# Mutating a minibinder against a Paracoccaceae NUDIX hydrolase

The surface covered on this Paracoccaceae NUDIX hydrolase ran from an aromatic face of its N-terminal helix, across hydrophobic strand residues, to loops bearing a tryptophan and charged side chains. The binder was a 68-residue protein with three helices and an acidic tail.

Target sequence: MKQSAVSSFLNYVGPVFKRPEFLQAAAFCTREGAKGPEVLMITSLTTKRWIVPKGWPMEGRSLAEAAQQEAWEEAGVEGRIDDEPLGSYTYRKTVRGGIPVTCRCYVYRLRVDALTKTFPEKGRRERIWMSPAAAASAVDEPELKALLRDLGKNGG

Starting binder: MTREEVLEQNLKNLIDLGQVVPGDPEKMRRLAAIYARVQEQPDDEAVLRAANRELLEIIREALPDGDD

Folding the sequences together gives this model.
């Protein structure tokens, strides 16, 4: 008899004295450039650091589908997203009051078909194509750097 | 992740969220209500999906976007 999501939840023993990891979805939005794959990078809203499109899970959608929706909302991306993640990375997010949490972003490759001119966050973020090496240098998170470098190796 | 795997992970986050927002009685009451509804009808897909939607809203309120 298969365990349902509720059965797994009811048996879950939460981590004692362990910081929670909150789930997010992220997209590597790629195109083929003359020198190999390029990835679409955007700036964060407040600190203006380079990131990839990402956000919280969405009810009724897979994590890949959530990543695809975030890529459209934040960067105007339309394309074909893989169902299997490339991997994941963590980052620390400070809540008001100074209690840090860890977010784990699962990263999905999205092969870009088009960039739309009208999308929800148009004008709020910079949007630029980078080589995987340049993108890895631009982001802060070590695990995200590693995933971006792997994209350059496996972009064939 | 499948929809089912995301649902399972978010429900586990319900317990963990109680550890992040201490002293917020409004959020604690909402979390307790979600627990009660899920325990009463643990096999009802509509109840589980509604619980998941409310949980995601609580997460967004506790962990606001824009400060990455």
């Amino acid at each position: 008899m298969k365990q349902s999501a509720v059965s797994s939840f009811l048996n879950y023993v939460g981590p004692v004295f362990k910081r929670p990891e909150f789930l997010q979805a992220a997209a590597f939005c790629t195109r083929e450039g003359a020198k190999g794959p390029e990835v679409l990078m955007i700036t964060s809203l407040t600190t203006k650091r380079w990131i990839v499109p990402k956000g919280w899970p969405m009810e009724g959608r897979s994590l890949a589908e959530a990543a695809q929706q975030e890529a459209w909302e934040e960067a105007g991306v339309e394309g074909r997203i893989d169902d299997e993640p490339l991997g994941s990375y963590t980052y620390r997010k400070t809540v008001r009051g100074g209690i840090p949490v860890t977010c784990r972003c699962y990263v999905y490759r999205l092969r870009v078909d088009a960039l739309t001119k009208t999308f929800p966050e148009k004008g709020r973020r910079e949007r630029i194509w980078m080589s995987p090496a340049a993108a890895a240098s631009a982001v802060d998170e070590p695990e995200l750097k590693a995933l971006l470098r792997d994209l350059g190796k496996n972009g064939g | 992740m499948t929809r089912e795997e995301v649902l399972e992970q978010n429900l586990k986050n319900l317990i963990d969220l109680g550890q992040v927002v201490p002293g917020d009685p409004e959020k604690m009451r909402r979390l307790a209500a979600i627990y009660a509804r899920v325990q009463e009808q643990p096999d009802d897909e509509a109840v589980l999906r509604a619980a998941n939607r409310e949980l995601l809203e609580i997460i967004r309120e506790a962990l606001p976007d824009g400060d990455d």

Every structure and binding effect described here was computed, not measured. In each trial, a script mutated the best binder so far, called the incumbent.

## Trial 1: p.Ile15Lys, p.Asp16Asn, p.Arg29Glu

In binder helix 1, Ile15 touched target Tyr12 and Asp16 touched target Pro20; Arg29, in helix 2, had no steady partner. Predicted affinity rose sharply, and all three mutations were kept.

The binder shifted, with Lys15 still against target Tyr12. Asn16 added packing on target Phe22 and a hydrogen bond to the target Glu21 backbone, plausibly because an amide can donate hydrogen bonds where a carboxylate cannot. Binder Glu29, Leu11 and Met28 reached target Met1, Tyr12 and Leu10, respectively. No mutation's contribution was isolated.

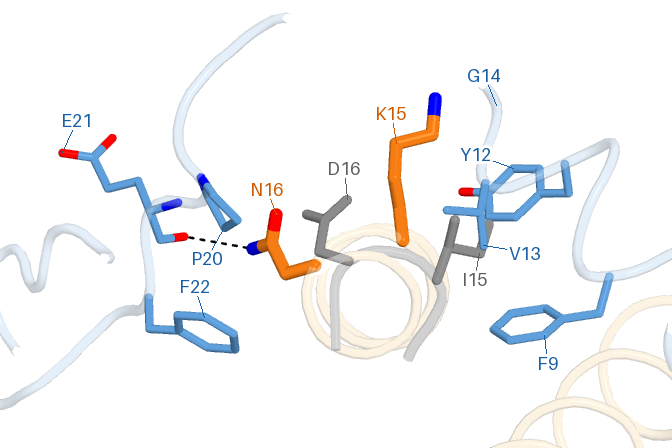
Mutations p.Asp16Asn and p.Ile15Lys near target Tyr12, Glu21 and Phe22, with old side chains gray, new ones orange and target residues blue. Each close-up shows one of several predicted models, with close polar atoms joined by dashes; only those that persist from model to model count as bonds in the text.

## Trial 2: p.Asp67Phe, p.Asp68Leu

The binder's tail aspartates, Asp67 and Asp68, formed salt bridges with target Arg125 and Arg49, respectively. With hydrophobic replacements, the binder was predicted to bind far more weakly. No reliable pose emerged, perhaps because neither replacement could pair with arginine's charge.

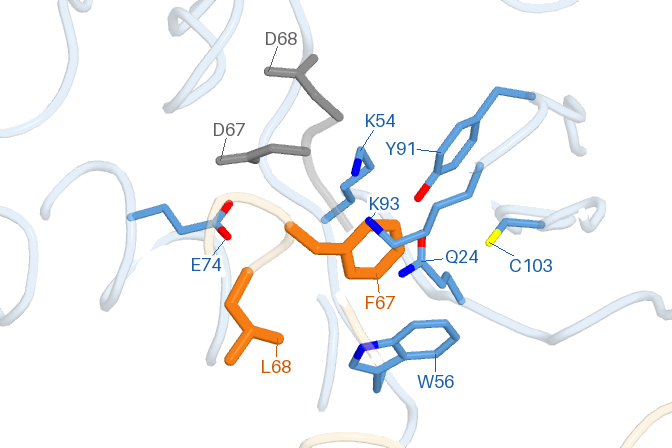
Mutations p.Asp67Phe and p.Asp68Leu, overlaid on the incumbent's pose, near target Lys54 and Lys93.

## Trial 3: p.Asn16Gln, p.Met28Gln, p.Tyr35Phe

Binder Asn16 bonded to the target Glu21 backbone, while Met28 and Tyr35 in binder helix 2 covered the target helix around Phe9. Predicted affinity fell steeply. In a shifted pose, Gln16 kept only target Pro20, and positions 28 and 35 lost steady contact. A longer amide may have fitted poorly, and polar Gln28 may have suited its hydrophobic patch less well.

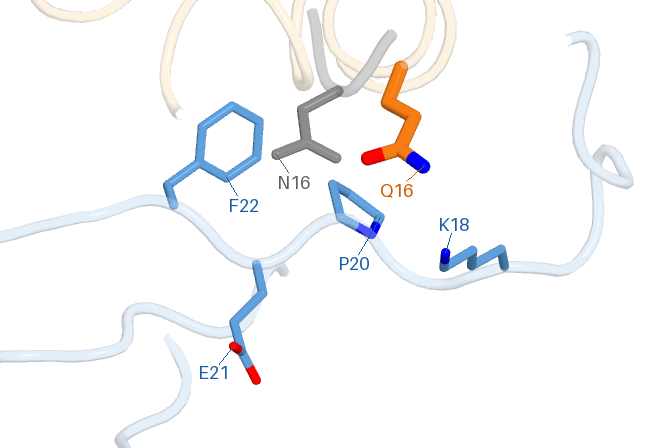
Mutation p.Asn16Gln beside target Pro20, Glu21 and Phe22.

## Trial 4: p.Asn16Met, p.Glu29Asp, p.Leu31Phe

Binder Asn16, Glu29 and Leu31 contacted target Glu21, Met1 and Phe9, respectively. Their replacement was expected to reduce affinity greatly. The pose moved: Phe31 retained target Phe9, but Asp29 had no steady partner and Met16 touched only target Pro20. Losing the amide's hydrogen bond probably contributed again.

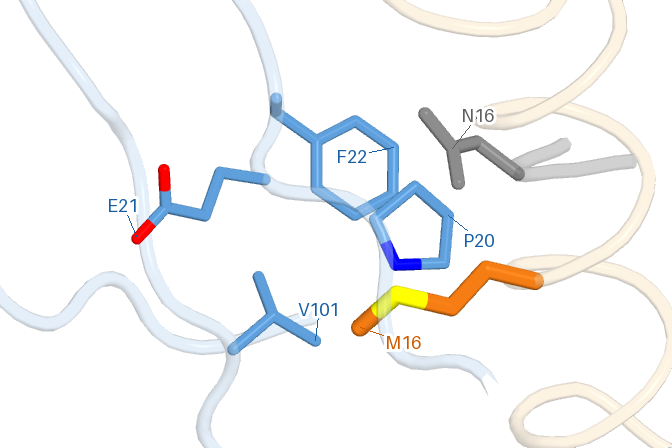
Mutation p.Asn16Met beside target Pro20, Glu21 and Phe22.

## Trial 5: p.Leu11Met, p.Glu29Leu, p.Ala33Ser

Binder Leu11 met target Tyr12 through packing and a backbone hydrogen bond; binder Glu29 and Ala33 lay against target Met1. Much weaker binding was predicted. The variant could not be placed confidently, so contacts offered no explanation.

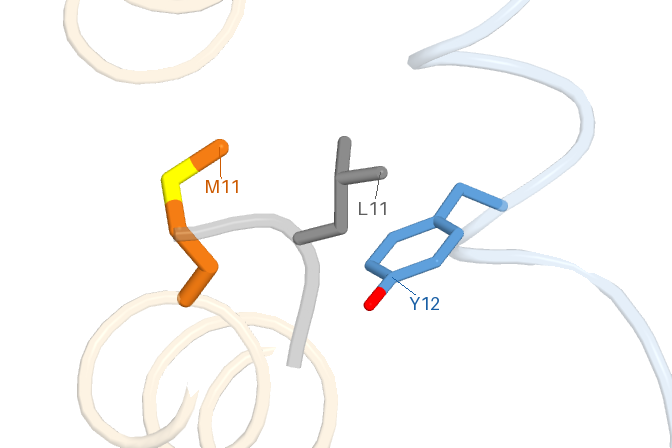
Mutation p.Leu11Met next to target Tyr12.

## Trial 6: p.Lys15Met, p.Val20Thr, p.Leu63Val

Binder Lys15 touched target Tyr12, while binder Val20 and Leu63 shared target Phe22 and Val95, the leucine also reaching target Trp56 and Lys93. Predicted affinity fell markedly, and the pose became uncertain. Adding a hydroxyl and shortening the leucine may have spoiled this hydrophobic cluster.

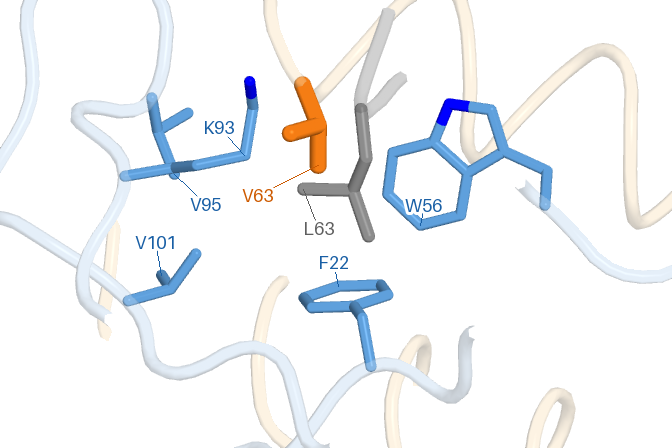
Mutation p.Leu63Val among target Phe22, Trp56, Lys93 and Val95.

## Trial 7: p.Ala33Trp, p.Leu56Trp

Binder Ala33 touched target Met1, and Leu56 in binder helix 3 rested on target Pro57, Met58 and Glu59. The two tryptophans were expected to reduce affinity severely. No dependable complex resulted, possibly because the large rings lacked room.

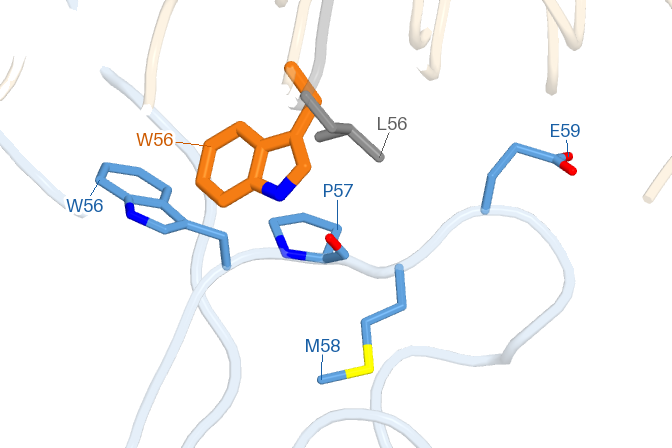
Mutation p.Leu56Trp, overlaid on the incumbent's pose, against target Trp56 through Glu59.

## Trial 8: p.Leu17Ile, p.Ala62Phe

Binder Leu17 lay against target Phe22, and binder Ala62 grazed target Val95. The variant was predicted to bind much more weakly. Both contacts persisted, although binder Val20 lost target Val95; so small a change did not readily explain the outcome.

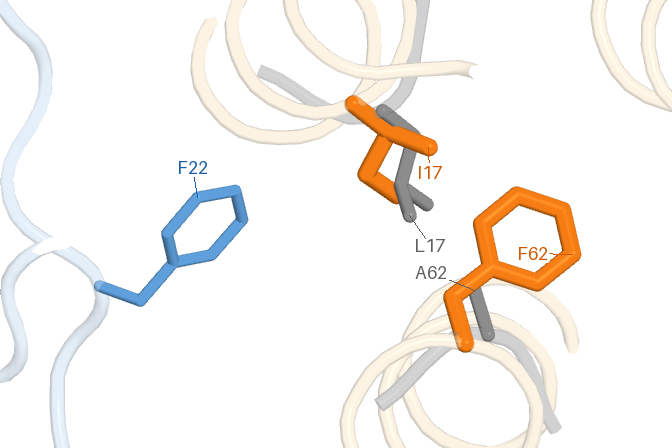
Mutations p.Leu17Ile and p.Ala62Phe with target Phe22.

## Trial 9: p.Glu29Met, p.Arg49Lys, p.Arg53Gln

Binder Glu29 touched target Met1, while Arg49 and Arg53 of binder helix 3 formed salt bridges with target Glu59. Predicted affinity dropped sharply, leaving no trustworthy pose. Lysine retains a positive charge but glutamine does not, so poorer charge pairing was a plausible cause.

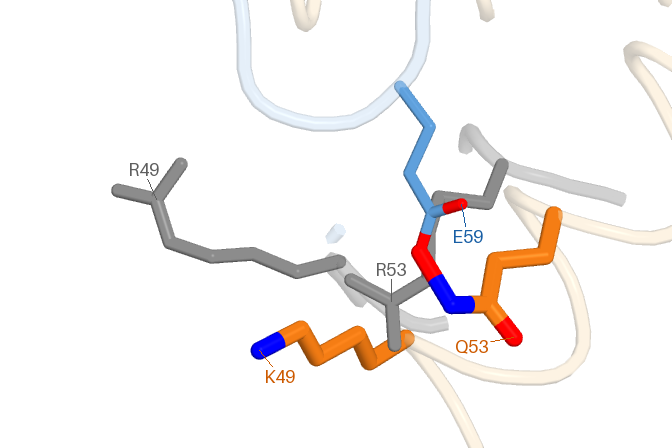
Mutations p.Arg53Gln and p.Arg49Lys around target Glu59.

## Trial 10: p.Lys15Gly, p.Tyr35Phe

Binder Lys15 touched target Tyr12, and binder Tyr35 covered target Ser8, Phe9 and Tyr12. This variant was predicted to bind more tightly and became the incumbent.

Phe35 kept those partners, suggesting that the ring sufficed without its hydroxyl, while Gly15 only brushed target Tyr12 and Val13. Binder Leu11 released target Tyr12, and binder Met1 regained target Leu23 and Leu63. Those regained contacts had also appeared in trials 3 and 4, so they could not alone explain the gain, nor could either mutation be credited separately.

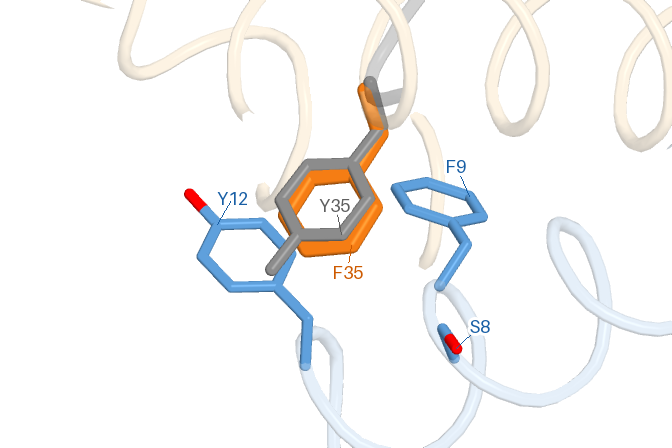
Mutation p.Tyr35Phe against target Ser8, Phe9 and Tyr12.

## Trial 11: p.Gly15Lys, p.Asn52Arg

Binder Gly15 skimmed target Tyr12 and Val13, and binder Asn52 adjoined target Glu59. Predicted affinity fell heavily, and the binder's placement was unresolved. Arginine might have crowded its neighbors despite the nearby acid, but lysine's return could also have mattered.

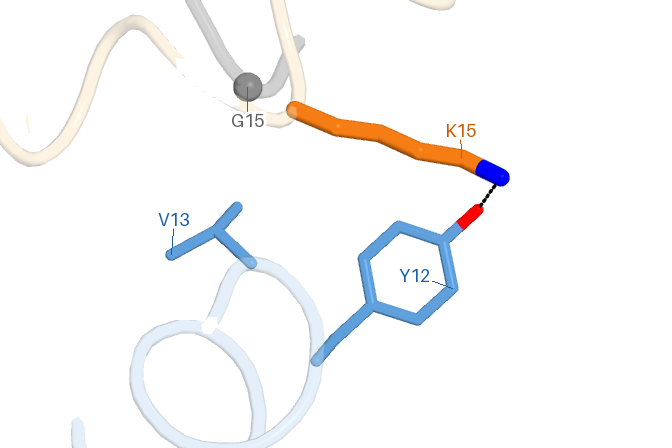
Mutation p.Gly15Lys near target Tyr12 and Val13.

## Trial 12: p.Asn13Asp, p.Asp67Gly

Binder Asn13 touched target Phe22; binder Asp67 now bridged target Lys54 and Arg125, although acidic target Glu74 lay close. The pair was expected to reduce affinity greatly. No convincing pose was found; removing the salt bridges and placing a charge beside an aromatic ring were both possible causes.

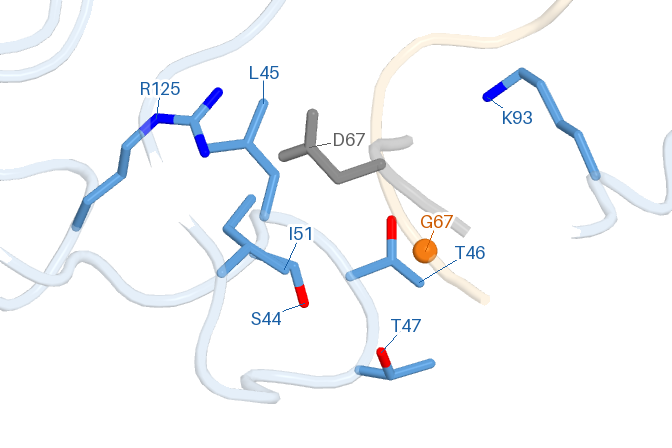
Mutation p.Asp67Gly, overlaid on the incumbent's pose, near target Ser44, Ile51 and Arg125.

## Trial 13: p.Arg3Tyr, p.Asp67Trp, p.Asp68Tyr

Binder Arg3 lay along target Gly60 and Arg61, and the tail aspartates paired with target Lys54, Arg125 and Arg49. Far weaker binding was predicted. Tyr3 added a hydrogen bond to target Glu59, Trp67 moved to target Thr94 and Val95, and Tyr68 met target Ile51. The new contacts apparently could not make up for the tail's salt bridges.

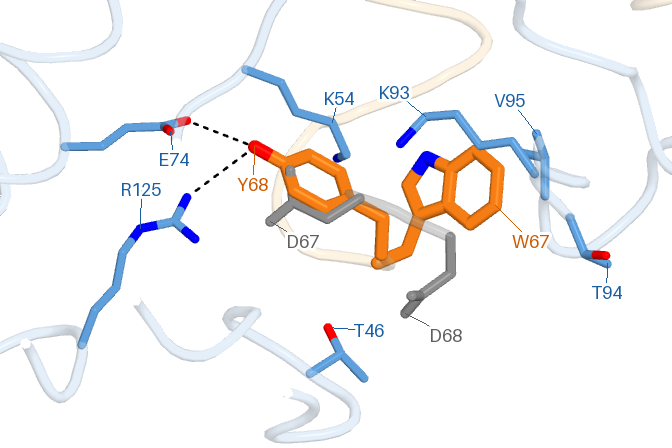
Mutations p.Asp68Tyr and p.Asp67Trp near target Lys54, Thr94, Val95 and Arg125.

## Trial 14: p.Val6Leu, p.Gly15Lys, p.Asp67Gly

Binder Val6 touched target Leu63, Gly15 grazed the target helix, and Asp67 held its salt bridges. Predicted affinity fell far below the incumbent's. Without a reliable pose, the lost tail charge could not be separated from added bulk in helix 1.

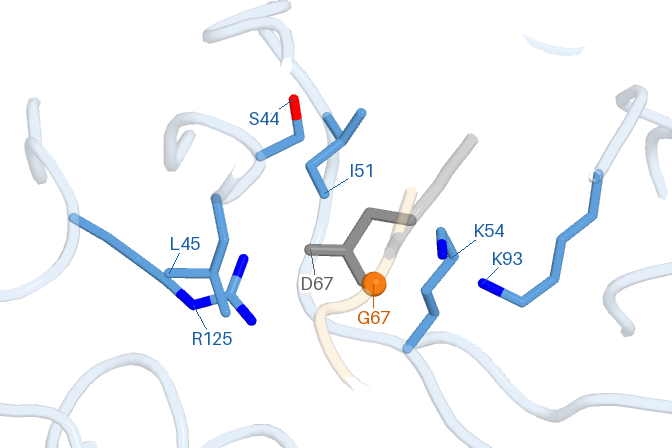
Mutation p.Asp67Gly near target Ile51, Lys54 and Arg125.

## Trial 15: p.Ala33Glu, p.Phe35Tyr, p.Asp67Gly

Binder Ala33 now lacked a steady partner, Phe35 covered the target helix, and Asp67 paired with target Lys54 and Arg125. These mutations were expected to reduce affinity sharply. Glu33 gained no steady contact and Tyr35 kept the same partners, but Gly67 merely brushed target Ser44. This pointed to the lost aspartate, although the trial also undid part of trial 10.

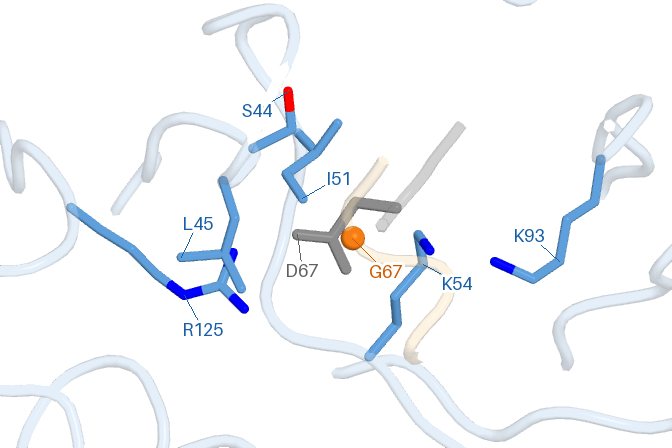
Mutation p.Asp67Gly beside target Ser44, Lys54 and Arg125.

## Trial 16: p.Asn13Asp, p.Gly15Lys, p.Asp67Gly

Binder Asn13 met target Phe22, Gly15 skimmed target Tyr12, and Asp67 engaged the target's basic patch. The variant was predicted to bind far more weakly and had no settled pose. Losing Asp67 was again a likely contributor, though never tested alone.

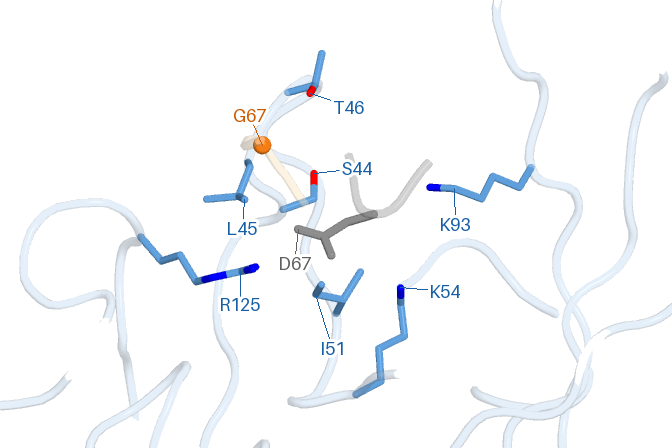
Mutation p.Asp67Gly, overlaid on the incumbent's pose, near target Lys54 and Arg125.

## The resulting design

The best design came from trial 10 and was predicted to bind far more tightly than the start, in a confidently modelled complex. It carried p.Ile15Gly, p.Asp16Asn, p.Arg29Glu and p.Tyr35Phe.

Final binder: MTREEVLEQNLKNLGNLGQVVPGDPEKMERLAAIFARVQEQPDDEAVLRAANRELLEIIREALPDGDD

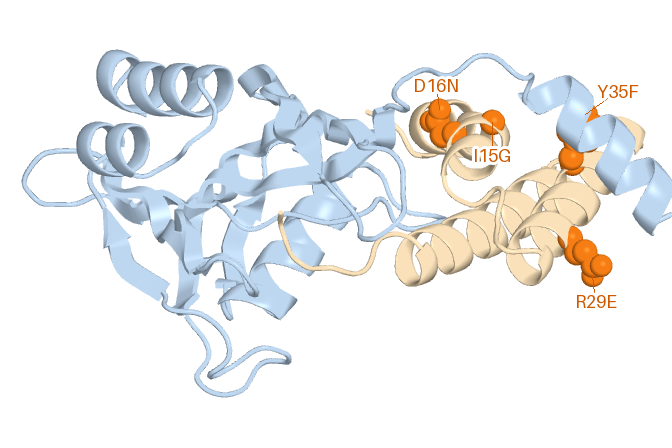
The final complex, with the target pale blue, the binder pale orange and side chains differing from the start as orange spheres.

## What the target wanted from a binder

The predictions favored hydrophobic side chains on two patches: binder Met28, Leu31 and Phe35 around target Phe9, and binder Leu17, Val20, Ile59 and Leu63 over the surface formed by target Phe22 and Trp56. Among polar contacts, they favored a short amide at binder position 16 for the target Glu21 backbone, binder arginines at 49 and 53 for target Glu59, and binder aspartates at 67 and 68 for target Lys54, Arg125 and Arg49.

The predictions disfavored variants that removed the tail's charges at those positions, lengthened residue 16, enlarged binder Leu56 or reshaped the side chains around target Phe22. Because mutations always came in groups, each preference remained an inference.